# Minibinder mutations against Trypanosoma peptidyl-prolyl cis-trans isomerase

The target was a peptidyl-prolyl cis-trans isomerase from Trypanosoma.

Target sequence: MSVVISTSLGSLLINLRFVDCPKASFNFLALCASSYYDGCRFHRLVPETFVLTGDPTGTGKGGESVFVHHQDIKQRYFEDEGMGNALHDRRGVVSMAHKGNKPDTNASQFFILFKPCPSLDSKHTAFGVVDFGWNDGESERTLKRVEELEADGSYNVLDVEARILSTTVLYNPFAEGHIKLNV

Starting binder: SIPLKIGYKMLKKGYKISESNLKAIIQFVEEAKKNGKISPETVKMFEEFAKVFAALYILQLFEEEAKQ

Predicted complex (target, then binder):
């Protein structure tokens, strides 16, 4: 399962780790499928480290998981996943933000790594990875443009037009190993 | 029904879903069921949400027809 995120800076494809991170993957896919992220800013950027997005309010304090709509569970947040298997081991890892740096506080905000950050392993849910080969390298060009966004001394991104424009959910048999291409 | 009530609340909050995105959610749930490594309780939760998104899609169609 994959999602294409179209942004004001280009598009990128994210492959989901749905076996290791089933709830995080479903939440991200469902929020994308329902246009929840449309218009979300890239609101914080730590130079050379990561970009943060996925808050419809743009303040860093907002966002809810899809599970808030569950009648029986009524989860505003959901638990961390993928501990020990889903690592922050490379550029392009996509992981869930926490509220107040507390475990098991996943909602809608996510970050994309510019470099390996193994200190996040077994703390954050690294539910996806950017596919840098997708569409003749478009994901990589997009992430480079995102990385070049300017932030202030508190890491707030200055360009208020740096945004997610739309999201497209894909079933990709090549990404899931159902059909192999010779490369 | 419960899926229709939840779907209507989501519609009022501005959630939208296309037919292709609904099919992708259903496909995710089918892959989660086939995998065998994802707990039955988690798969059941995903199945319940697939019904909610199906309800949301149907309610969107009714609103579009009412505008005709």
């Amino acid at each position: 399962m994959s999602v294409v995120i179209s942004t004001s800076l280009g598009s990128l494809l994210i492959n989901l780790r749905f076996v290791d991170c089933p709830k995080a993957s479903f939440n991200f896919l469902a929020l994308c499928a329902s246009s929840y992220y449309d218009g979300c800013r890239f609101h914080r950027l730590v130079p050379e480290t990561f970009v943060l997005t996925g808050d419809p309010t743009g303040t860093g304090k907002g966002g809810e998981s899809v599970f808030v709509h569950h009648q029986d569970i009524k989860q505003r947040y959901f638990e961390d996943e993928g501990m020990g298997n889903a690592l922050h081991d490379r550029r392009g890892v996509v992981s869930m933000a926490h509220k107040g740096n507390k475990p098991d506080t996943n909602a809608s905000q996510f970050f994309i790594l510019f470099k390996p950050c193994p200190s996040l392993d077994s703390k954050h849910t690294a539910f996806g990875v950017v596919d840098f080969g997708w569409n003749d390298g478009e994901s990589e060009r997009t992430l480079k443009r995102v990385e070049e966004l300017e932030a202030d001394g508190s890491y707030n991104v200055l360009d208020v037009e740096a945004r997610i424009l739309s999201t497209t959910v894909l079933y990709n048999p090549f990404a899931e190993g159902h059909i192999k291409l010779n490369v | 029904s419960i899926p229709l009530k939840i779907g209507y609340k989501m519609l009022k909050k501005g959630y939208k879903i296309s037919e292709s995105n609904l099919k992708a959610i259903i496909q995710f749930v089918e892959e989660a069921k086939k995998n065998g490594k994802i707990s039955p309780e988690t798969v059941k939760m995903f199945e319940e949400f697939a019904k909610v998104f199906a309800a949301l899609y149907i309610l969107q169609l009714f609103e579009e027809e009412a505008k005709q």

All structures, and every judgment of whether a mutation raised, lowered or preserved binding, were computed rather than measured.

## Trial 1: p.Lys16Gln

The mutation p.Lys16Gln was predicted to weaken binding relative to the starting design. This binder loop residue hydrogen-bonded to target Ser34 backbone to backbone, and glutamine kept that bond. The side chain lost its positive charge, and binder Ile25 lost contact with target Phe26, but new contacts formed elsewhere, leaving the cause unclear. The starting design was retained.

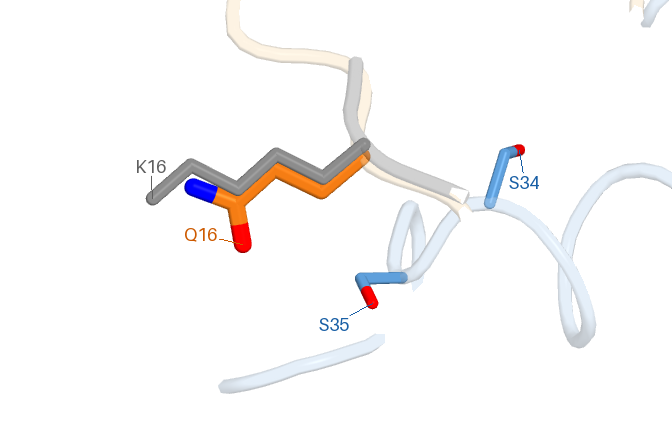
Binder p.Lys16Gln beside target Ser34 and Ser35, with the old side chain gray, the new one orange and target residues blue. Here and below, any dashes link polar atoms that lie close in one sampled model; the text goes by what most predictions agree on, which may be fewer bonds.

## Trial 2: p.Phe28Trp

With p.Phe28Trp, the binder's modelled hold was looser than at the start. Binder Phe28, in helix 2, lay against a largely hydrophobic patch of target Met1, Phe18, Ser25, Phe26 and Leu29. Tryptophan kept all but Ser25, while binder Glu31 parted from target Phe18. The larger ring may have fitted the patch less well, and it was not kept.

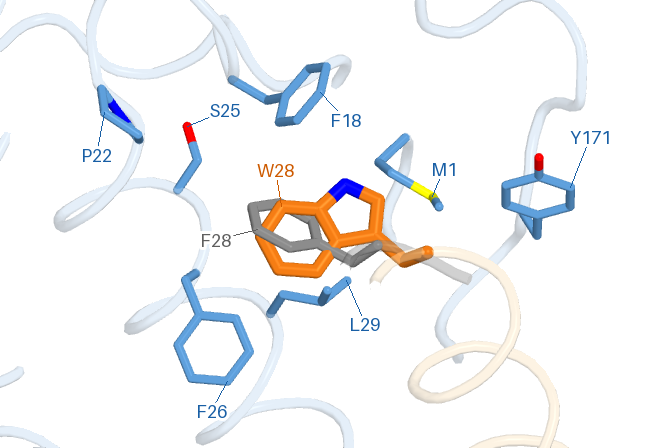
Binder p.Phe28Trp among target Met1, Phe18, Ser25, Phe26 and Leu29.

## Trial 3: p.Ile6Ser/p.Ile17Leu/p.Glu31Lys/p.Thr42Glu

Against the starting design, p.Ile6Ser/p.Ile17Leu/p.Glu31Lys/p.Thr42Glu was predicted to make a poorer binder. In helix 1, binder Ser6 traded isoleucine's packing against target His69 and Gln71 for a hydrogen bond to the His69 backbone. Binder Leu17 still met target Ala33, and binder Lys31 reached target Met1 as well as Phe18. Binder Glu42 stayed against target Lys23 but sat near the similarly charged target Glu81. Lost nonpolar contact was a possible cause, though no mutation was isolated. The set was dropped.

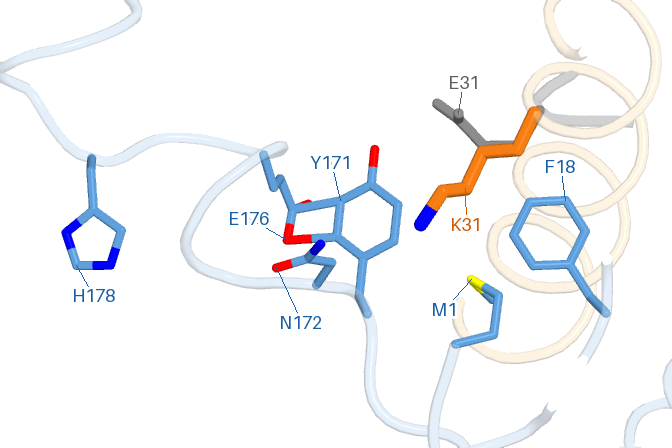
Binder p.Glu31Lys with target Met1, Phe18 and Tyr171.

## Trial 4: p.Phe28Ile

In silico, p.Phe28Ile looked like an upgrade on the starting design. Isoleucine kept target Met1, Phe18 and Leu29, gave up Ser25 and Phe26, and reached Tyr171. Elsewhere, hydrogen bonds appeared between the binder's Lys16 backbone and target Ser35, and between binder Asn21 and the target's Val169 backbone. The latter had also appeared in poorer variants, so it could hardly explain the gain alone. The patch apparently did not need an aromatic ring. This became the best design so far.

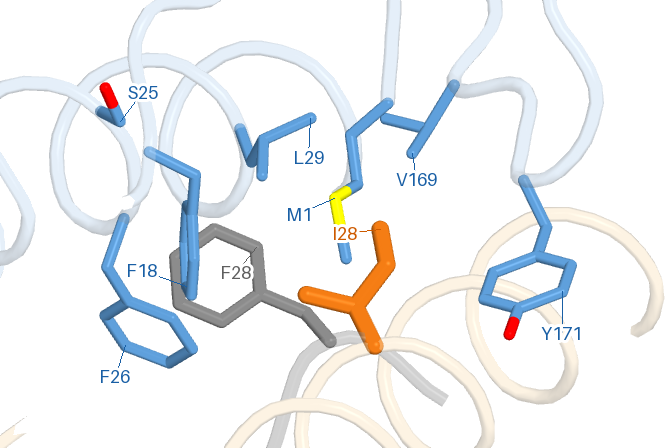
Binder p.Phe28Ile among target Met1, Phe18, Leu29 and Tyr171.

## Trial 5: p.Asn35Glu/p.Phe49Leu

The p.Asn35Glu/p.Phe49Leu variant was computed to bind better than the best design so far. In the binder loop after helix 2, Asn35 had only grazed target Val19, whereas the longer glutamate rested against it. In helix 3, binder Leu49 lost target Val66 but kept Phe26, Phe67, His69 and His70, covering the same aromatic cluster with less bulk. Binder Ile25 also regained target Phe26 while losing Leu29. Either mutation could have supplied the gain, and both were carried forward.

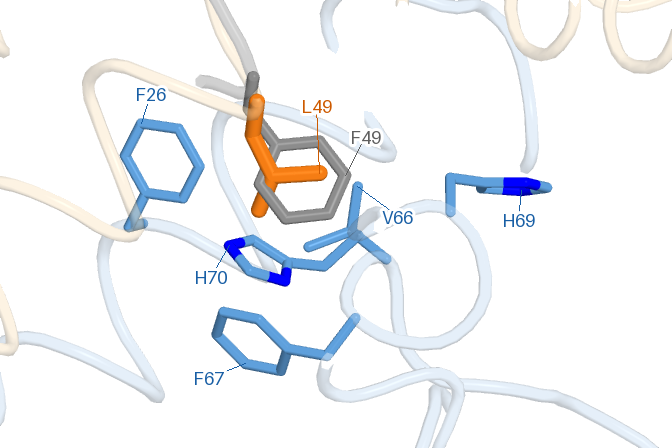
Binder p.Phe49Leu among target Phe26, Val66, Phe67, His69 and His70.

## Trial 6: p.Lys16Arg/p.Ile25Ser/p.Glu35Asp/p.Phe46Asn

Together, p.Lys16Arg/p.Ile25Ser/p.Glu35Asp/p.Phe46Asn greatly weakened predicted binding, and the variant could not be placed reliably on the target. Previously, binder Ile25 had touched target Phe26 and Ala33, and binder Phe46 had nestled among target Phe18, Pro22, Lys23, Phe26 and Phe67. Small polar side chains would cover this greasy surface poorly, a likelier cause than the charge-preserving swaps in the binder's loops. None was kept.

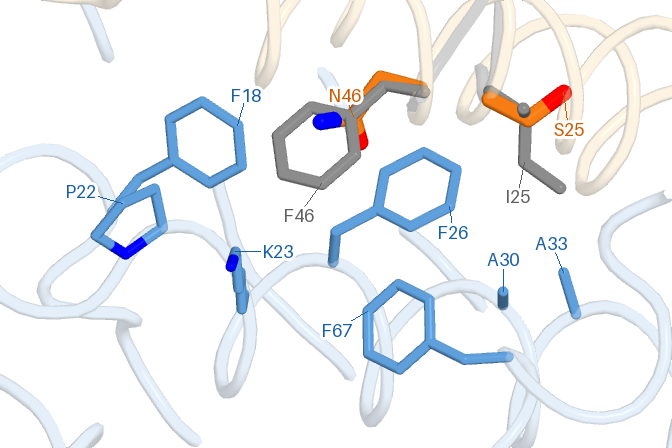
Binder p.Phe46Asn/p.Ile25Ser, laid onto the earlier design's pose, with target Phe18, Pro22, Phe26, Ala33 and Phe67.

## Trial 7: p.Ile28Phe/p.Phe62Ile/p.Glu64Lys/p.Glu65Lys

With p.Ile28Phe/p.Phe62Ile/p.Glu64Lys/p.Glu65Lys, the modelled hold was tighter than in the best design so far. The restored binder Phe28 regained target Ser25 and Phe26 and let go of Leu29, while binder Glu31 returned to target Phe18. Binder positions 62, 64 and 65, in helix 3, had no lasting contact with the target before or after.

Since isoleucine had beaten phenylalanine in trial 4, the reversion could not simply take the credit. The ring may have suited the interface better once binder Glu35 and Leu49 were present, or the helix 3 mutations may have acted indirectly, through charge or folding. All four were carried forward.

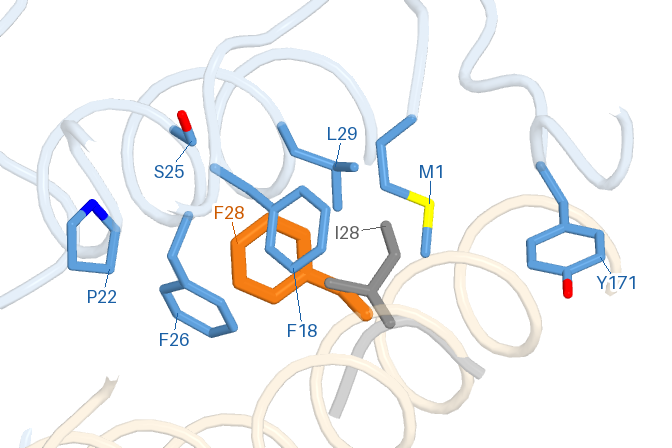
Binder p.Ile28Phe among target Met1, Phe18, Ser25, Phe26 and Leu29.

## Trial 8: p.Ile25Leu/p.Thr42Glu

Against the best design so far, p.Ile25Leu/p.Thr42Glu was predicted to leave binding about unchanged. Binder Leu25, in helix 2, kept target Phe26, Leu29 and Ala30 but lost Ala33. Binder Glu42 again lay against target Lys23 and near target Glu81. Unless opposing effects cancelled, both the similar aliphatic side chain and the nearby like charge were tolerated. Neither mutation was adopted.

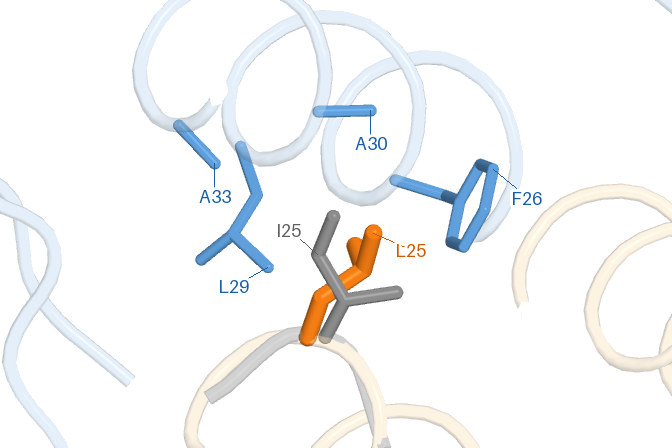
Binder p.Ile25Leu with target Phe26, Leu29, Ala30 and Ala33.

## Trial 9: p.Ile25Phe

Checked computationally, p.Ile25Phe looked like a downgrade. The ring touched target Phe26, Leu29 and Ala30 and lost Ala33, just as the tolerated leucine had. This time, however, binder Asn21 lost its hydrogen bond to the target's Ala33 backbone, and binder Glu31 and Phe46 lost target Phe18 and Phe67, respectively. The extra bulk probably disturbed the surrounding interface. Isoleucine stayed.

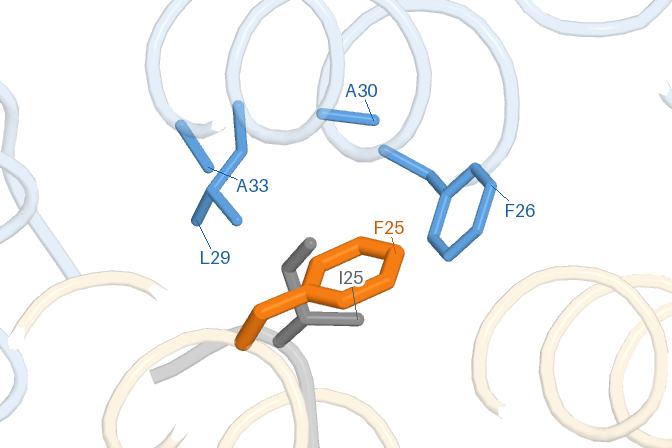
Binder p.Ile25Phe with target Phe26, Leu29, Ala30 and Ala33.

## Trial 10: p.Gln27Met

The p.Gln27Met variant was expected to bind about as well as the best design so far. At this helix 2 position, glutamine and methionine each leaned on target Tyr171. Their similar length may have mattered more than their different polarity. Glutamine was retained.

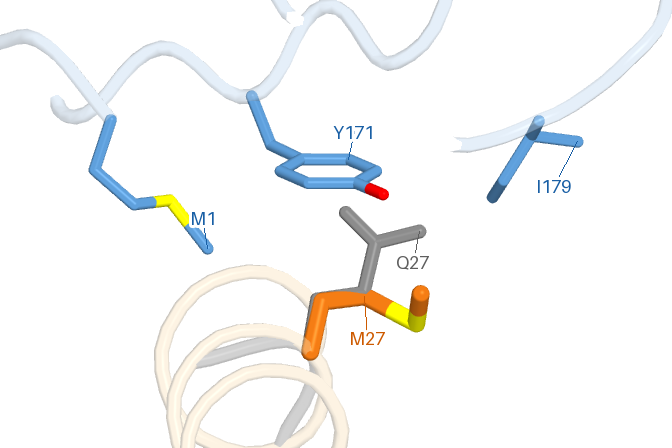
Binder p.Gln27Met with target Met1, Tyr171 and Ile179.

## Trial 11: p.Ile25Val

The mutation p.Ile25Val left predicted binding essentially unchanged. Valine, a carbon shorter, held on to target Phe26 and Leu29 but no longer reached Ala30 or Ala33. This suggested that the alanine contacts were dispensable so long as a modest aliphatic side chain still met the target helix. It was not adopted.

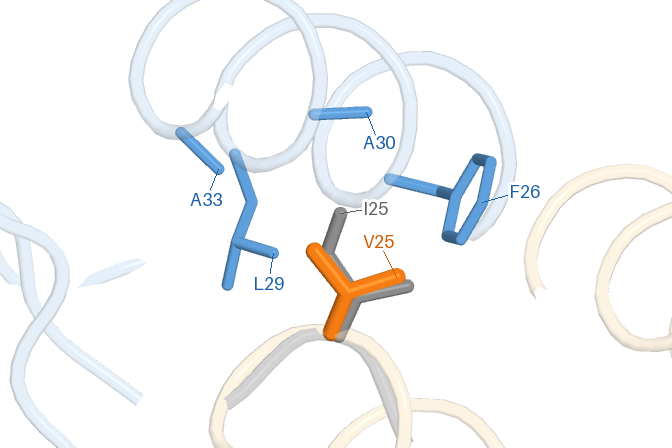
Binder p.Ile25Val with target Phe26, Leu29, Ala30 and Ala33.

## Trial 12: p.Lys16Ile/p.Asn21Asp/p.Gln27Arg/p.Phe46Met

With p.Lys16Ile/p.Asn21Asp/p.Gln27Arg/p.Phe46Met, the modelled hold was far looser, and the binder sat in a different pose. Binder residue 16 lost its backbone bond to target Ser34, and binder residue 27 left target Tyr171. Binder Asp21 abandoned target Ala33 and Val169 for a salt bridge with target Lys23, close to the negative target Glu79. Binder Met46 now lay against target Phe26, Leu29 and Ala30.

Aspartate lacks asparagine's side-chain hydrogen-bond donor, and methionine lacks phenylalanine's flat ring, so either could have helped unseat the original pose. The set was discarded.

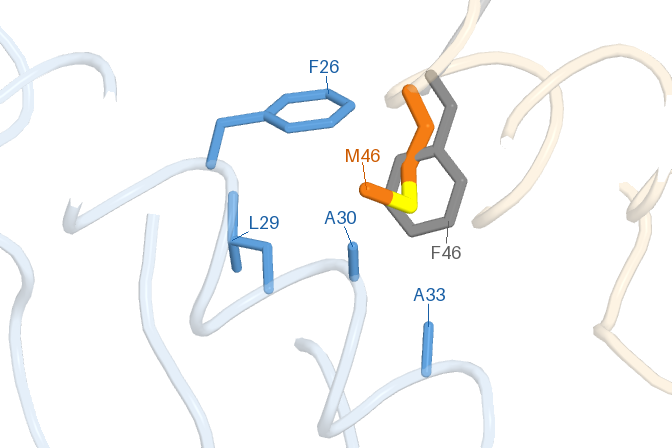
Binder p.Phe46Met, with the old binder laid onto the new pose, beside target Phe26, Leu29, Ala30 and Ala33.

## Trial 13: p.Asn21Ile/p.Thr42Glu

Against the best design so far, p.Asn21Ile/p.Thr42Glu was predicted to make a poorer binder. Binder Asn21, in helix 2, had hydrogen-bonded to the target backbone at Ala33 and Val169, whereas nonpolar isoleucine merely touched Ala33. The adjacent binder loop also lost the hydrogen bonds from Tyr15 to target Glu64 and from Lys16 to target Ser34. Binder Glu42 sat as it had in the neutral trial 8, making the missing amide the likelier cause. Both mutations were dropped.

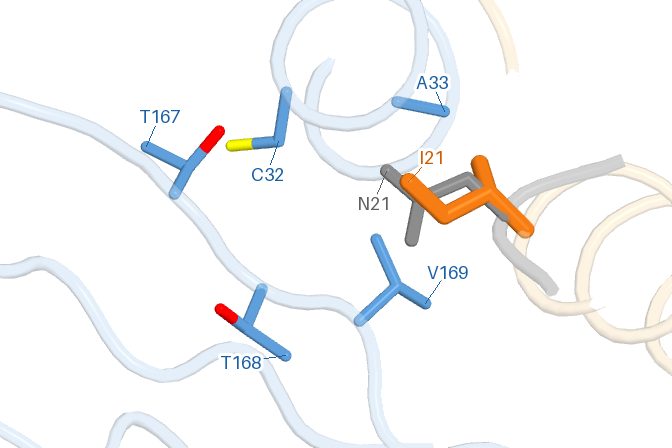
Binder p.Asn21Ile with target Ala33, Thr168 and Val169.

## Trial 14: p.Tyr15Ile/p.Asn21Asp/p.Ala24Met/p.Phe46Lys

In silico, p.Tyr15Ile/p.Asn21Asp/p.Ala24Met/p.Phe46Lys looked like a severe downgrade, and no trustworthy bound arrangement emerged. Binder Tyr15 had lain against target Tyr36 and His69 and hydrogen-bonded to target Glu64 and His69, bonds an isoleucine side chain cannot make. The binder also lost the Asn21 amide, gained bulk where Ala24 had met target Val169, and carried a positive charge where Phe46 had met target Lys23 and hydrophobic neighbours. Any of these might have contributed, and none was kept.

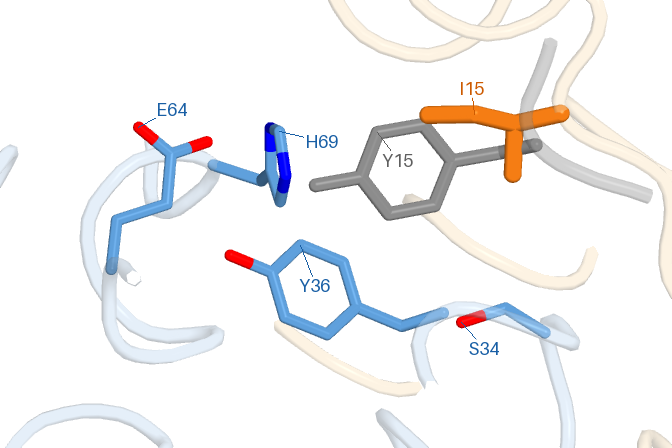
Binder p.Tyr15Ile, laid onto the earlier design's pose, with target Ser34, Tyr36, Glu64 and His69.

## Trial 15: p.Asn21Leu/p.Lys37Phe/p.Met45His/p.Val52Leu

The p.Asn21Leu/p.Lys37Phe/p.Met45His/p.Val52Leu variant was computed to bind far worse than the best design so far. Binder Leu21 touched target Ala33, Thr168 and Val169 without asparagine's hydrogen bonds. Binder Phe37 lost target Val19, and binder His45 kept target His70 and Ile73 but lost Lys23 and Phe67. Binder Leu52 made fuller contact with target His69, apparently too little to offset these losses. The set was rejected.

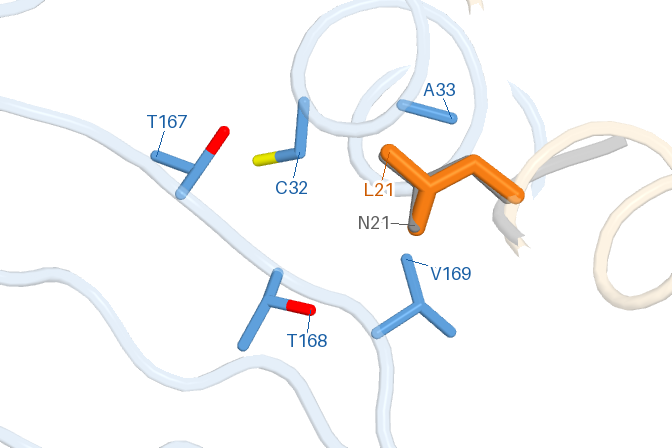
Binder p.Asn21Leu with target Ala33, Thr168 and Val169.

## Trial 16: p.Phe28Leu/p.Lys34Arg

The pair p.Phe28Leu/p.Lys34Arg left predicted binding about where it was. Binder Leu28 kept target Phe18 and gained Leu29, giving up Met1, Ser25 and Phe26. Binder position 34 made no persistent target contact with either side chain. The hydrophobic patch again seemed to accept an aliphatic residue in place of the ring. The pair was not adopted.

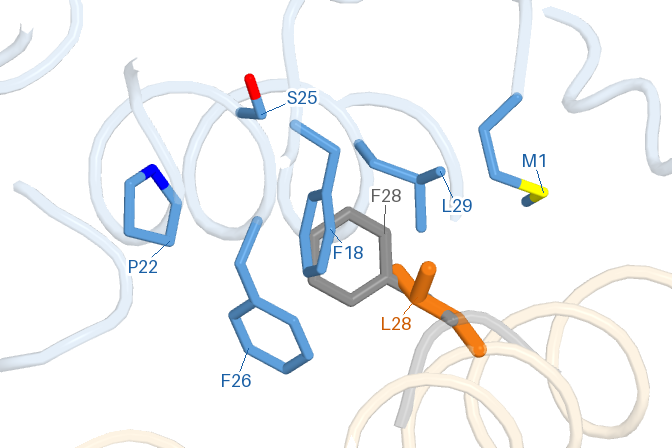
Binder p.Phe28Leu among target Met1, Phe18, Ser25, Phe26 and Leu29.

## Trial 17: p.Lys16Met/p.Asn21Thr/p.Glu31Asn/p.Glu48Arg

With p.Lys16Met/p.Asn21Thr/p.Glu31Asn/p.Glu48Arg, the modelled hold was looser than in the best design so far. In helix 3, binder Arg48 turned a like-charge pairing with target Asp72 into a salt bridge, though it lost the hydrogen bond to target His70. Binder Met16 lost the backbone bond to target Ser34, binder Thr21 only touched target Ala33, and binder Asn31 lost target Met1. The missing hydrogen bonds may have outweighed any benefit from the salt bridge. The set was dropped.

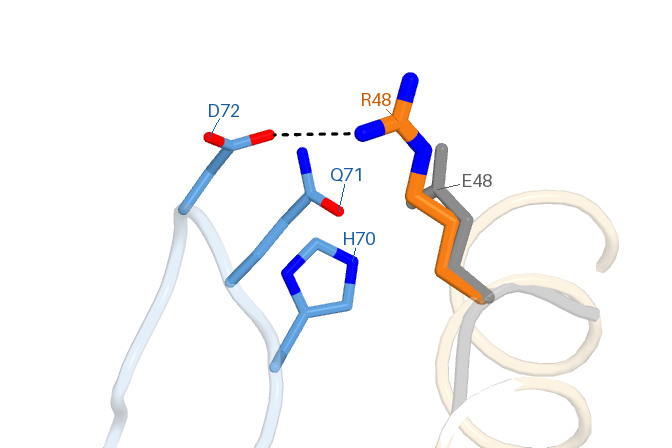
Binder p.Glu48Arg with target His70, Gln71 and Asp72.

## Final design

The overall best design came from trial 7 and was predicted to bind far better than the start. It carried p.Asn35Glu/p.Phe49Leu/p.Phe62Ile/p.Glu64Lys/p.Glu65Lys, with binder position 28 back at phenylalanine.

Final binder: SIPLKIGYKMLKKGYKISESNLKAIIQFVEEAKKEGKISPETVKMFEELAKVFAALYILQLIEKKAKQ

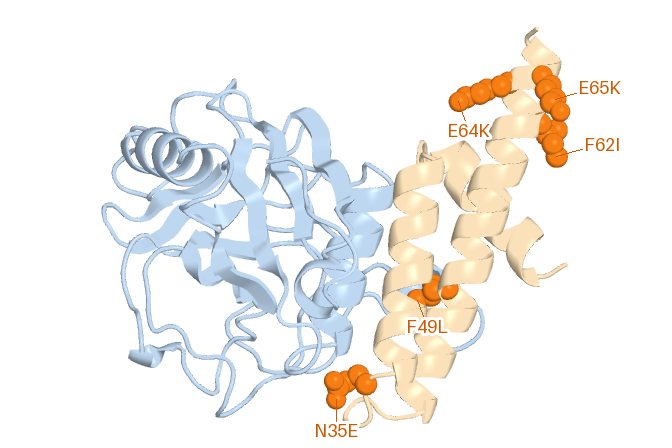
The final complex, with the target pale blue, the binder pale orange and side chains that differ from the start as orange spheres.

## What this target wants from a binder

The predictions favored a hydrophobic binder face over target Phe18, Phe26, Leu29 and Phe67. Binder position 25 accepted isoleucine, leucine or valine, and position 28 accepted phenylalanine, isoleucine or leucine, perhaps depending on the surrounding sequence. Binder Phe46 looked worth preserving, since every variant replacing it fared far worse, although each carried other mutations. Binder Leu49, against the aromatic cluster, and Glu35, against target Val19, were favored as a pair. The binder's Ile62, Lys64 and Lys65 accompanied a gain that their contacts did not explain.

Around that face, the predictions favored keeping hydrogen bonds, particularly from binder Asn21 to the target backbone at Ala33 and Val169. Every variant lacking that asparagine did worse, though none changed it alone. In the binder's first loop, Lys16 was preferred to glutamine, while the case for Tyr15 rested on its contacts and one combined trial.

The predictions argued against extra bulk, namely phenylalanine at binder position 25 or tryptophan at 28. Less directly, they argued against polar or charged replacements at positions 25 and 46, and against giving up established hydrogen bonds even where a salt bridge was gained.